# Antibody Fv designs against a Spirochaetota PIN domain protein

Target, a PIN domain protein from Spirochaetota: MSFEIESKLLIQEQIKKGYFNLVWSFILDFENEENPYEDIKESVKNWKKISKEFVQPEDVIRIKANELRKKYGFGAKDSLHISCALYSQCDYLLTTDKKMIKKGLSLNHIKILNPIQFVAQMEEENDQ

Starting Fv, numbered sequentially within VH and VL: VH: QVQLQQPGAELVRPGASVKLSCKASGYTFTSYHMNWFKQRPDQGLEWIGRINPSIRVIHYNQKFKDKAILTVDRSSSTAYMQLSSLTSEDSAVYYCTRTDSGGRSLGALAYWGQGTSVTVSS VL: DVVMTQTPLSLPVSLGDQASISCRSSQTESPISFPIIVHWYLQKPGQSPKLLIYKNSKRASGVPDRFSGSGSGTDFTLKISRVEAEDLGVYFCSQTLNYPYTFGGGTKLEIK

Backbone model:
């Protein structure tokens, strides 16, 4: 079992305990509905089930996403993910997309991390 | 019911520091950002910054980055703001605030402490 | 910074009158910013602000339906259909989608 799987399970438990708030969005639903593997699709739905917030499509989200594409060169879907996260005032956006993480280093108001990096950062905060 | 308890007043000397407290109750402290505001007489509200109590990520208004330090004590569900190098311009009422539940509020501040009146006098 | 400009600064009314308060946002100077969405607060003397309207037009819990908000773009309005004594105080608009969060300077609703 990979470190990413163990990290995701730990994060889910912390969300269920109320330590973190998970925000879900329309773009996550869209991407999951295109998944051909039913067991993976259902596993992703478990994340939605523990979220407290759901971001609907909004014109302000689309406008911001277009500006993110133009200034930072994110892809269309990545720009929507970031825009949704900024709209809901998230502190973190979790992804396994290494290019997205690298480009996200220039953003001031959100950190883009993979689950392993996130867990490591949480362990560092708990030691303080 | 959500409550944010602040001391009513602080009297401090110029050049000193003060640490303002905001004790939260009635909700899961780590699940919501805590915001801080300054209000001077005859003036509007100024946002100082916000802190995520679970991981201590802080966003400051650049105007206050060298004035204010936001911290939390998770064990006591208390947020703190330390103000340094106090001058008469820092005399104000300071509020801690929290959003309502749900992301659809878009940072609307539904819960406010009663405010701490800070007076900086010689 | 997004500047929120309220008019009027003072609004004298008689009880039972309709009141209308305007809030105008500046254009953002940042190339990365959200379009403006406003929230409205009432601060009574000696009290902290209380949320009235969020997301331009949605009433907060417990807010009477005589309060309504509208607007888009850079121009936003709070209306009170029949002013009651409990409505007196200072009204603020604010925006929180763009950093830093900013508030208008306030409109004092007071008796003629």

All structures and outcomes below were computed from predicted models of the binding interface, and none was measured.

Design 1. VH Ser31Arg/VL Phe34His scored below the starting Fv, which remained the reference. VH Ser31 had hydrogen-bonded to target Gly18 and Asn21, and VL Phe34 had rested against target Lys64, Leu86 and Tyr87. The variant could not be placed reliably. A more polar ring may have suited the Leu86 patch poorly, but the edits were not separated.

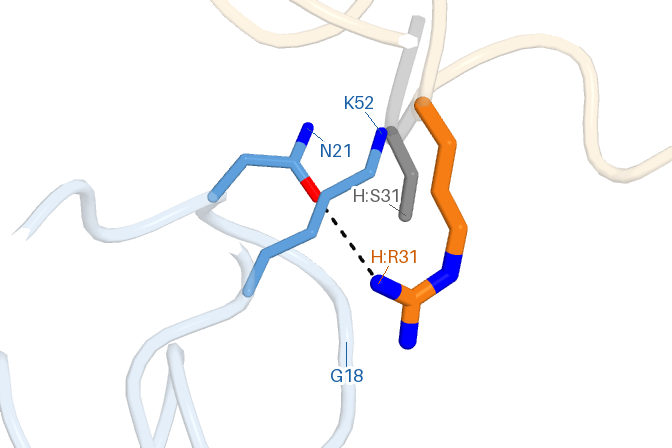
VH Ser31Arg beside target Gly18, Asn21 and Lys52, with the old side chain gray, the new one orange and target residues blue. Dashes in these pictures mark polar contacts in a single prediction; the text follows the consensus of the predictions, so the two can differ.

Design 2. With VH Asn52Asp/VH Leu106Asn, predicted binding was weaker, and the pair was dropped. VH Asn52 had hydrogen-bonded to target Asp91, while VH Leu106 had leaned on target Tyr87. The new contacts were uncertain, but repulsion between aspartates and loss of nonpolar packing were both plausible costs.

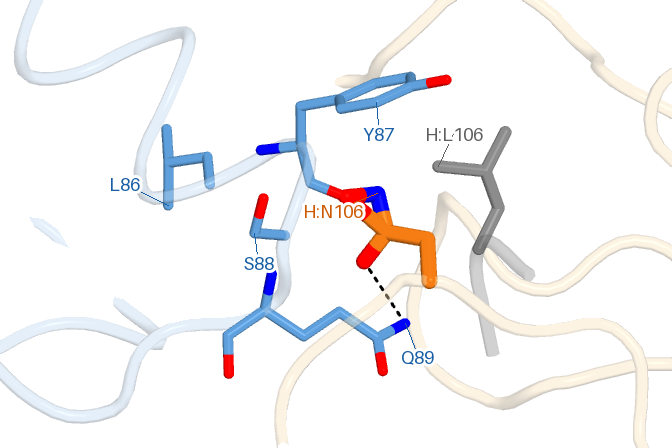
VH Leu106Asn beside target Leu86, Tyr87, Ser88 and Gln89.

Design 3. VH Gly102Asn/VH Gly103Ala improved predicted binding and became the reference. In CDR-H3, Gly102 had only grazed target Glu53, whereas Asn102 hydrogen-bonded to it through its own backbone. VH Ala103 kept the existing backbone bond to Glu53 and added packing against it. Replacing the flexible glycines may have steadied the loop along this target strand.

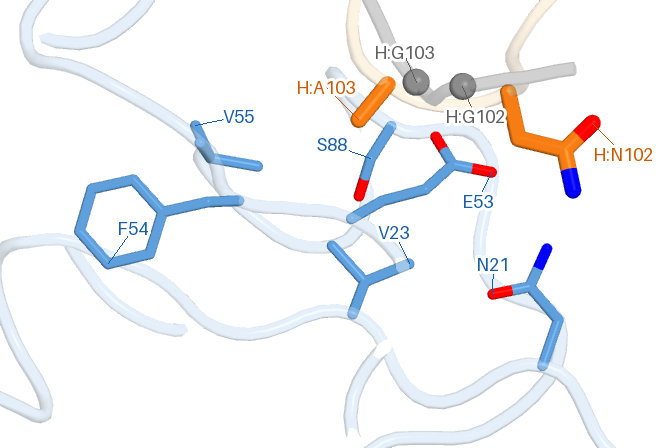
VH Gly102Asn/VH Gly103Ala near target Glu53, Phe54 and Val55.

Design 4. VH Ser54Lys/VL Ser33Thr scored far below the reference and was discarded. VH Ser54 had sat against target Tyr19 and Phe20, and the VL Ser33 backbone had bonded to target Glu67. No dependable binding mode emerged, so crowding by either larger side chain was only a possibility.

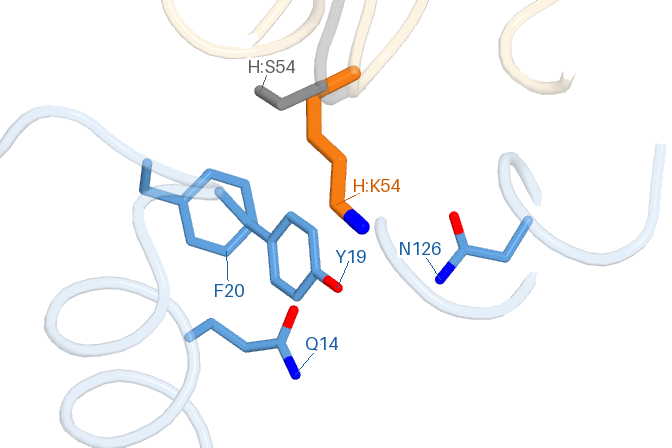
VH Ser54Lys with target Gln14, Tyr19, Phe20 and Asn126.

Design 5. VH Thr30His/VL Phe34Tyr was predicted to destabilize the complex greatly and was not kept. VH Thr30 had touched target Tyr19 and hydrogen-bonded to its backbone. VL Phe34 had nestled among target Val60, Lys64, Leu86 and Tyr87, where an added hydroxyl might be costly to bury. The model was too uncertain to show what either new residue did.

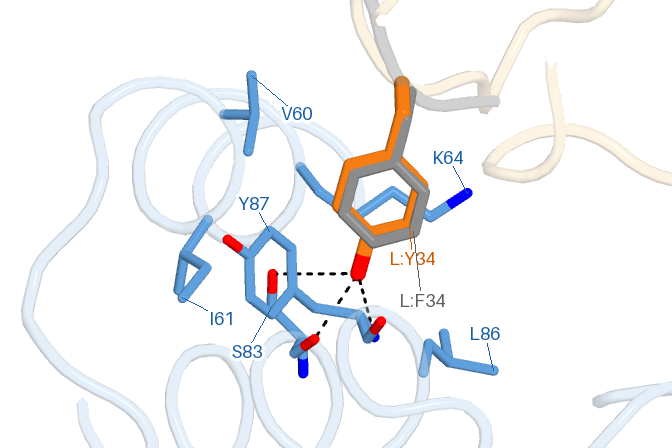
VL Phe34Tyr among target Val60, Lys64, Leu86 and Tyr87.

Design 6. VH Asn52Tyr reduced predicted binding, so asparagine stayed. The tyrosine reached target Phe20 and hydrogen-bonded to the backbone of target Asn21, but gave up the bond and packing with target Asp91. This single edit suggested that a compact polar partner for Asp91 was worth more than the ring's new contacts.

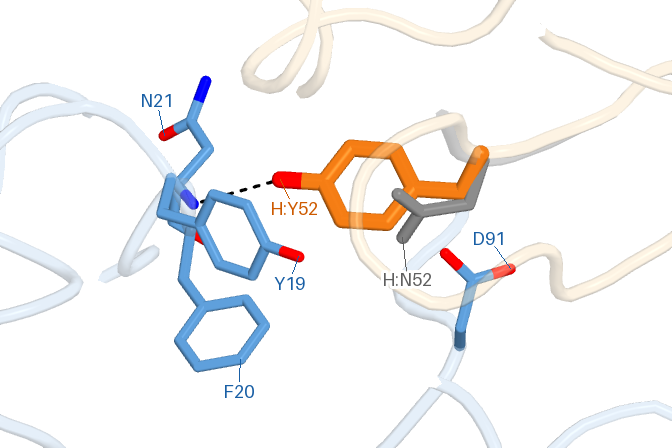
VH Asn52Tyr near target Phe20, Asn21 and Asp91.

Design 7. VH Arg104His left predicted binding essentially unchanged, and the reference stood. Arginine had only brushed target Glu53, and histidine made similarly marginal contact with Glu53 and Phe54. The positive charge apparently contributed little here, despite the nearby acid.

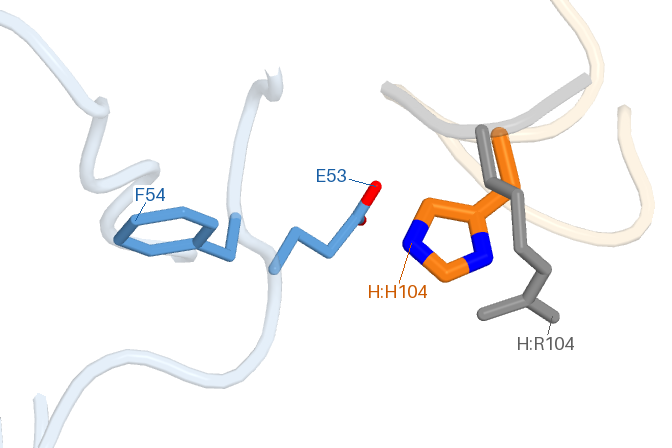
VH Arg104His beside target Glu53 and Phe54.

Design 8. VH Ser31Leu/VH Ile55Pro scored far above the reference and replaced it. VH Leu31 traded serine's bond to the target Gly18 backbone for packing against Gly18, Asn21 and Lys52, and its own backbone bonded to Asn21. VH Pro55 retained isoleucine's contacts with target Phe20 and Tyr92 and also reached Phe118 and Met122. Nearby, the VH Arg56 backbone gained a bond to target Glu125, while VH Thr28, His33 and Ser54 lost some packing. Broader nonpolar burial probably outweighed those losses, though neither edit could be credited alone.

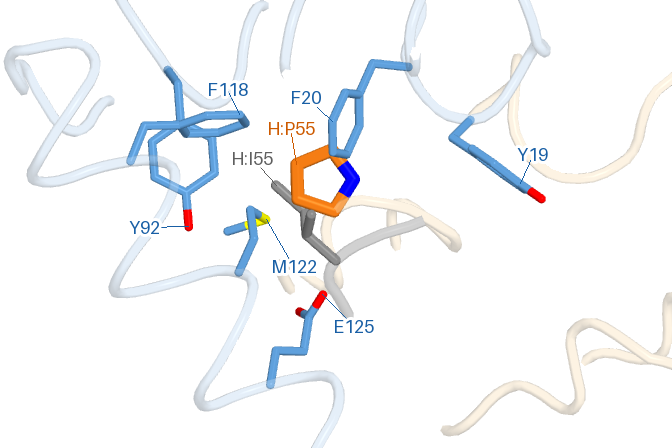
VH Ile55Pro among target Phe20, Tyr92, Phe118 and Met122.

Design 9. For VH Asn52His/VH Ala103Arg, predicted binding was much weaker, and both edits were dropped. VH Asn52 had bonded to target Asp91, and VH Ala103 had lain against target Glu53. The variant had no trustworthy placement. Disturbing the Asp91 bond would fit design 6, although the long arginine may also have been hard to accommodate.

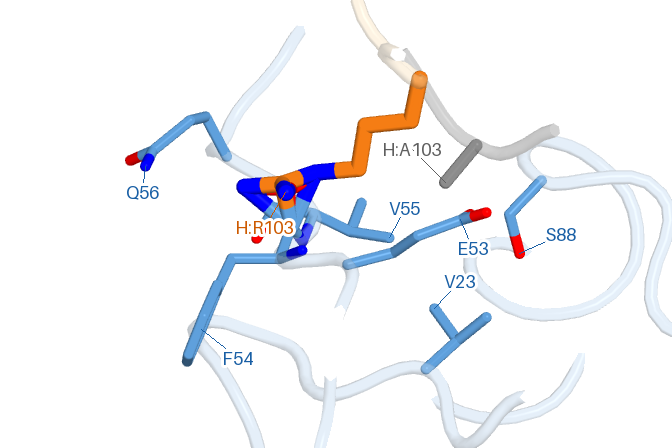
VH Ala103Arg near target Val23, Glu53, Phe54 and Val55.

Design 10. VH Arg50Val/VL Pro35Ala sharply reduced predicted binding and was set aside. VH Arg50 had formed a salt bridge with target Asp91 and a hydrogen bond with Gln89, neither of which a valine side chain can supply. VL Pro35 had covered target Val60 and Ile63. Either loss could have mattered, and the new interface remained unresolved.

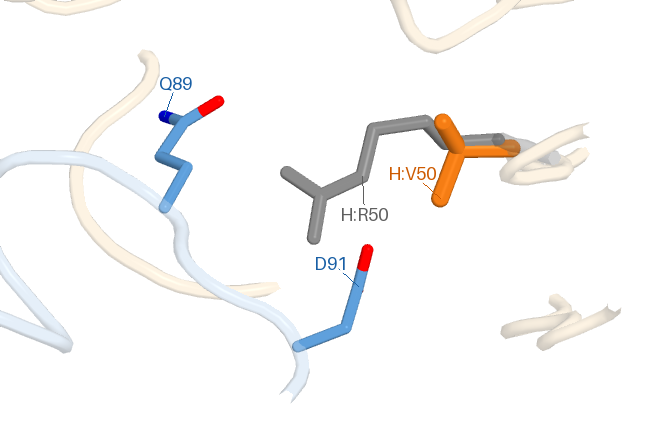
VH Arg50Val, overlaid on the reference pose, with target Gln89 and Asp91.

Design 11. VH Leu106Pro was predicted to stabilize the complex and became the reference. Proline preserved leucine's contact with target Tyr87 and added Gln89. VH Ala103 now also met target Phe54 and Val55, and VL Lys55 gained a hydrogen bond to Tyr87. These wider changes suggested that the rigid ring helped seat CDR-H3.

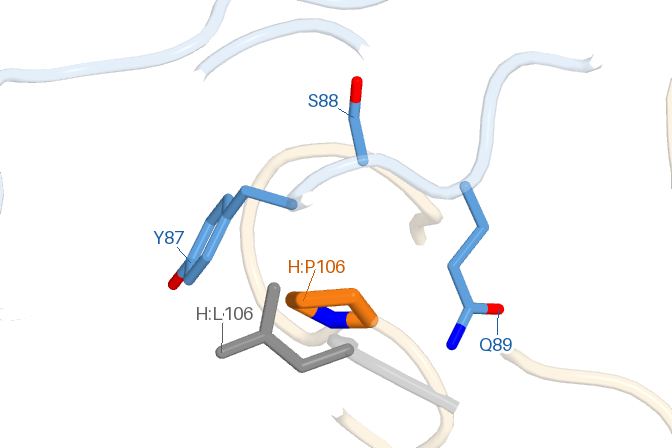
VH Leu106Pro beside target Tyr87, Ser88 and Gln89.

Design 12. VH Asn102Pro/VH Ala103Gly scored about level with the reference and was not adopted. VH Pro102 packed against target Glu53 in place of the backbone bond. VH Gly103 kept its own bond but lost alanine's packing along the strand, and VH Arg50 lost its bond to target Gln89. The contacts did not explain the even result, though proline's rigidity may have compensated.

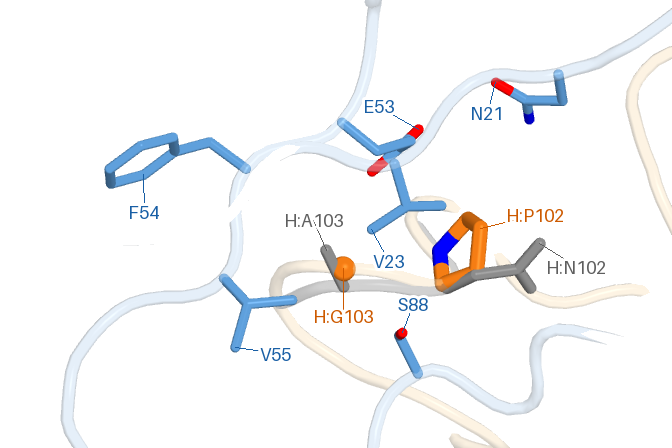
VH Asn102Pro/VH Ala103Gly near target Glu53, Phe54 and Val55.

Design 13. VH Pro106Arg/VL Lys55Leu weakened predicted binding, leaving the reference in place. VH Arg106 still touched target Tyr87 but no longer Gln89. VL Leu55 made no steady contact, forfeiting lysine's salt bridge to target Glu58 and hydrogen bond to Tyr87. VH His59 also lost a bond to target Asp91, and VH Ala103 shifted its packing. The lost polar contacts and a looser loop were both possible causes.

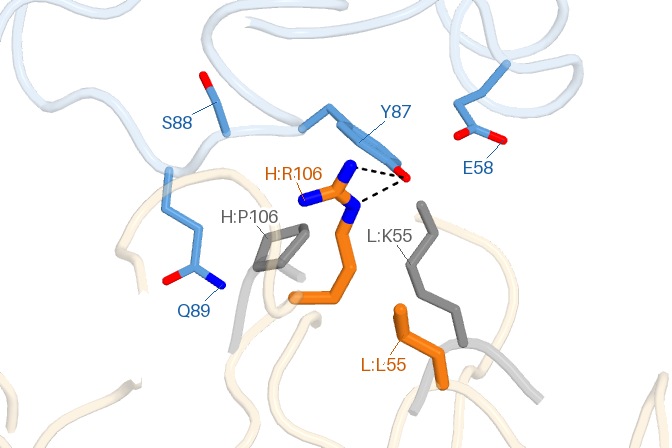
VH Pro106Arg/VL Lys55Leu with target Glu58, Tyr87 and Gln89.

Design 14. After VH Gly107Thr, predicted binding was about the same, and glycine was retained. Both residues scarcely reached target Gln89. VH Pro106 lost its packing against Gln89 and VL Thr96 lost its backbone bond to it, without evident cost.

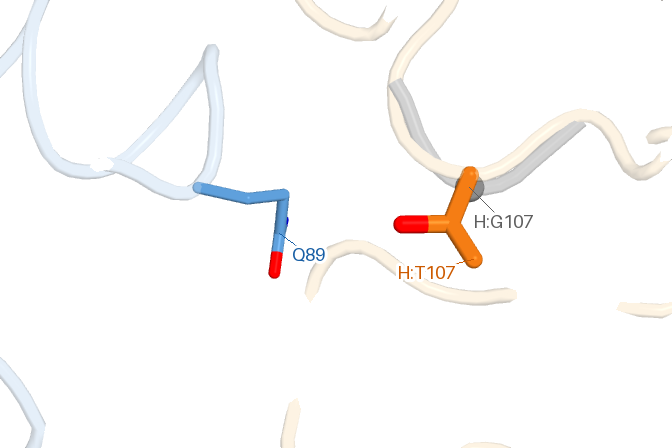
VH Gly107Thr beside target Gln89.

Design 15. VL Phe34Leu/VL Tyr99Ala scored on a par with the reference, which was kept. VL Leu34 held on to target Lys64 and Leu86 but not Val60 or Tyr87, and VL Ala99 lost tyrosine's contact with target His109. Among other shifts, VL Glu29 formed a salt bridge to target Lys71 while approaching the like-charged Glu67, and the VL Ser30 backbone bonded to Lys64. The gains in CDR-L1 may have offset the losses.

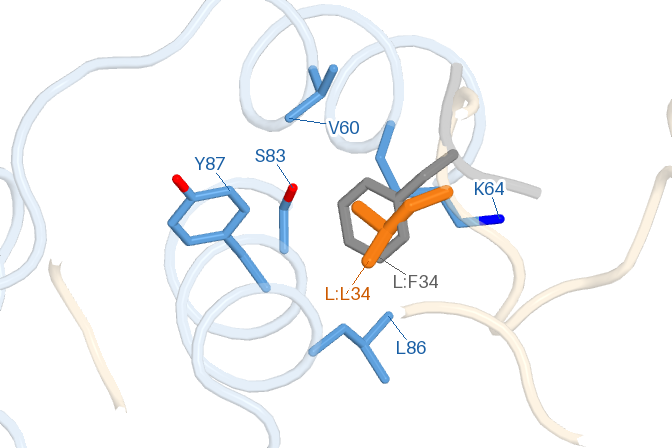
VL Phe34Leu among target Val60, Lys64, Leu86 and Tyr87.

Design 16. VH Ser54Arg/VL Tyr99Arg scored below the reference and was dropped. VH Arg54 lay against target Tyr19 and Phe20 but lacked serine's bond to the Tyr19 backbone, and neighbouring VH Pro55 lost touch with target Phe118. VL Arg99 kept contact with target His109 and added a hydrogen bond. Together with design 4, this hinted that a long, basic residue at VH 54 disturbed CDR-H2.

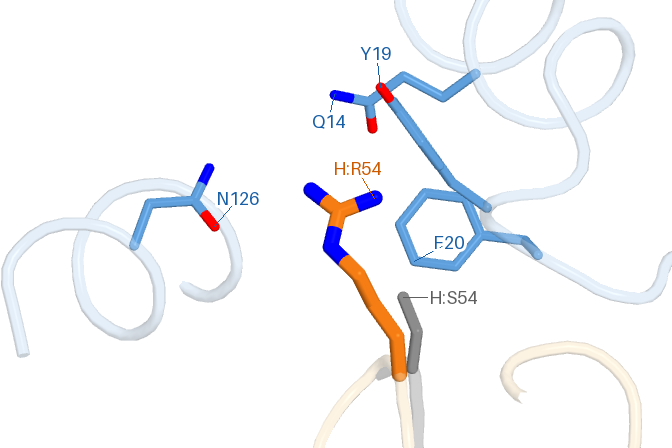
VH Ser54Arg with target Gln14, Tyr19, Phe20 and Asn126.

Design 17. VH Pro55Glu made predicted binding far weaker, and proline stayed. It had occupied the hydrophobic patch formed by target Phe20, Tyr92, Phe118 and Met122. The variant's position could not be established, but a carboxylate was probably costly to bury there, and any loop constraint from proline was gone.

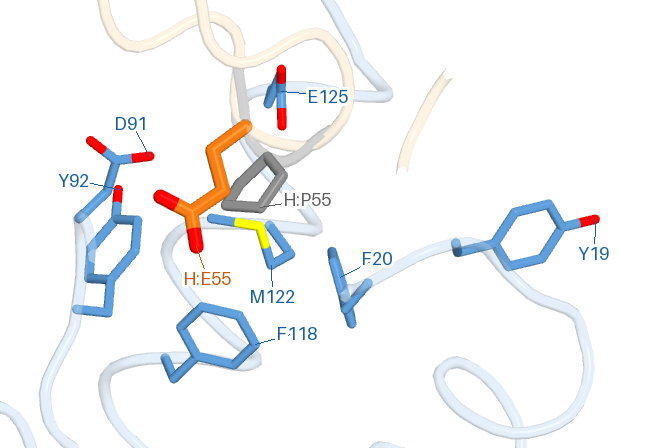
VH Pro55Glu, overlaid on the reference pose, with target Phe20, Tyr92, Phe118 and Met122.

Design 11 was the best overall and scored far above the starting Fv. It carried VH Ser31Leu/Ile55Pro/Gly102Asn/Gly103Ala/Leu106Pro, with VL unchanged.

Final sequence: VH: QVQLQQPGAELVRPGASVKLSCKASGYTFTLYHMNWFKQRPDQGLEWIGRINPSPRVIHYNQKFKDKAILTVDRSSSTAYMQLSSLTSEDSAVYYCTRTDSNARSPGALAYWGQGTSVTVSS VL: DVVMTQTPLSLPVSLGDQASISCRSSQTESPISFPIIVHWYLQKPGQSPKLLIYKNSKRASGVPDRFSGSGSGTDFTLKISRVEAEDLGVYFCSQTLNYPYTFGGGTKLEIK

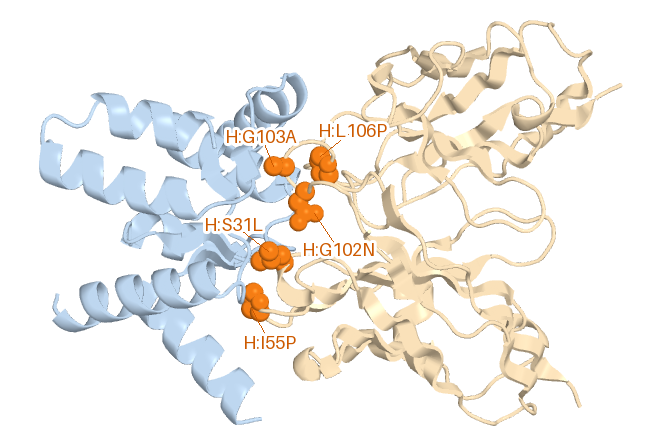
The final complex, with the target pale blue, the binder pale orange and side chains that differ from the start as orange spheres.

Against this target, the predictions favored nonpolar residues at VH 31 and 55, introduced together: leucine against target Gly18, Asn21 and Lys52, and proline on the patch around Phe20 and Tyr92. They favored polar partners for target Gln89 and Asp91, supplied by a basic VH Arg50 and a compact VH Asn52. In CDR-H3, they favored Pro106 against target Tyr87 and backbone bonding to Glu53, with Asn102/Ala103 and Pro102/Gly103 serving about equally. On VL, a hydrophobic residue at 34, Pro35 beside target Val60 and Lys55 opposite target Glu58 appeared worth keeping, although each was edited only in combination.

The clearest things to avoid were an acid at VH 55 and a bulky ring at VH 52. Paired edits also cautioned against long, basic residues at VH 54, more polar rings at VL 34 and removal of VH Arg50. VH 104 and 107 tolerated the edits tried, with no predicted gain.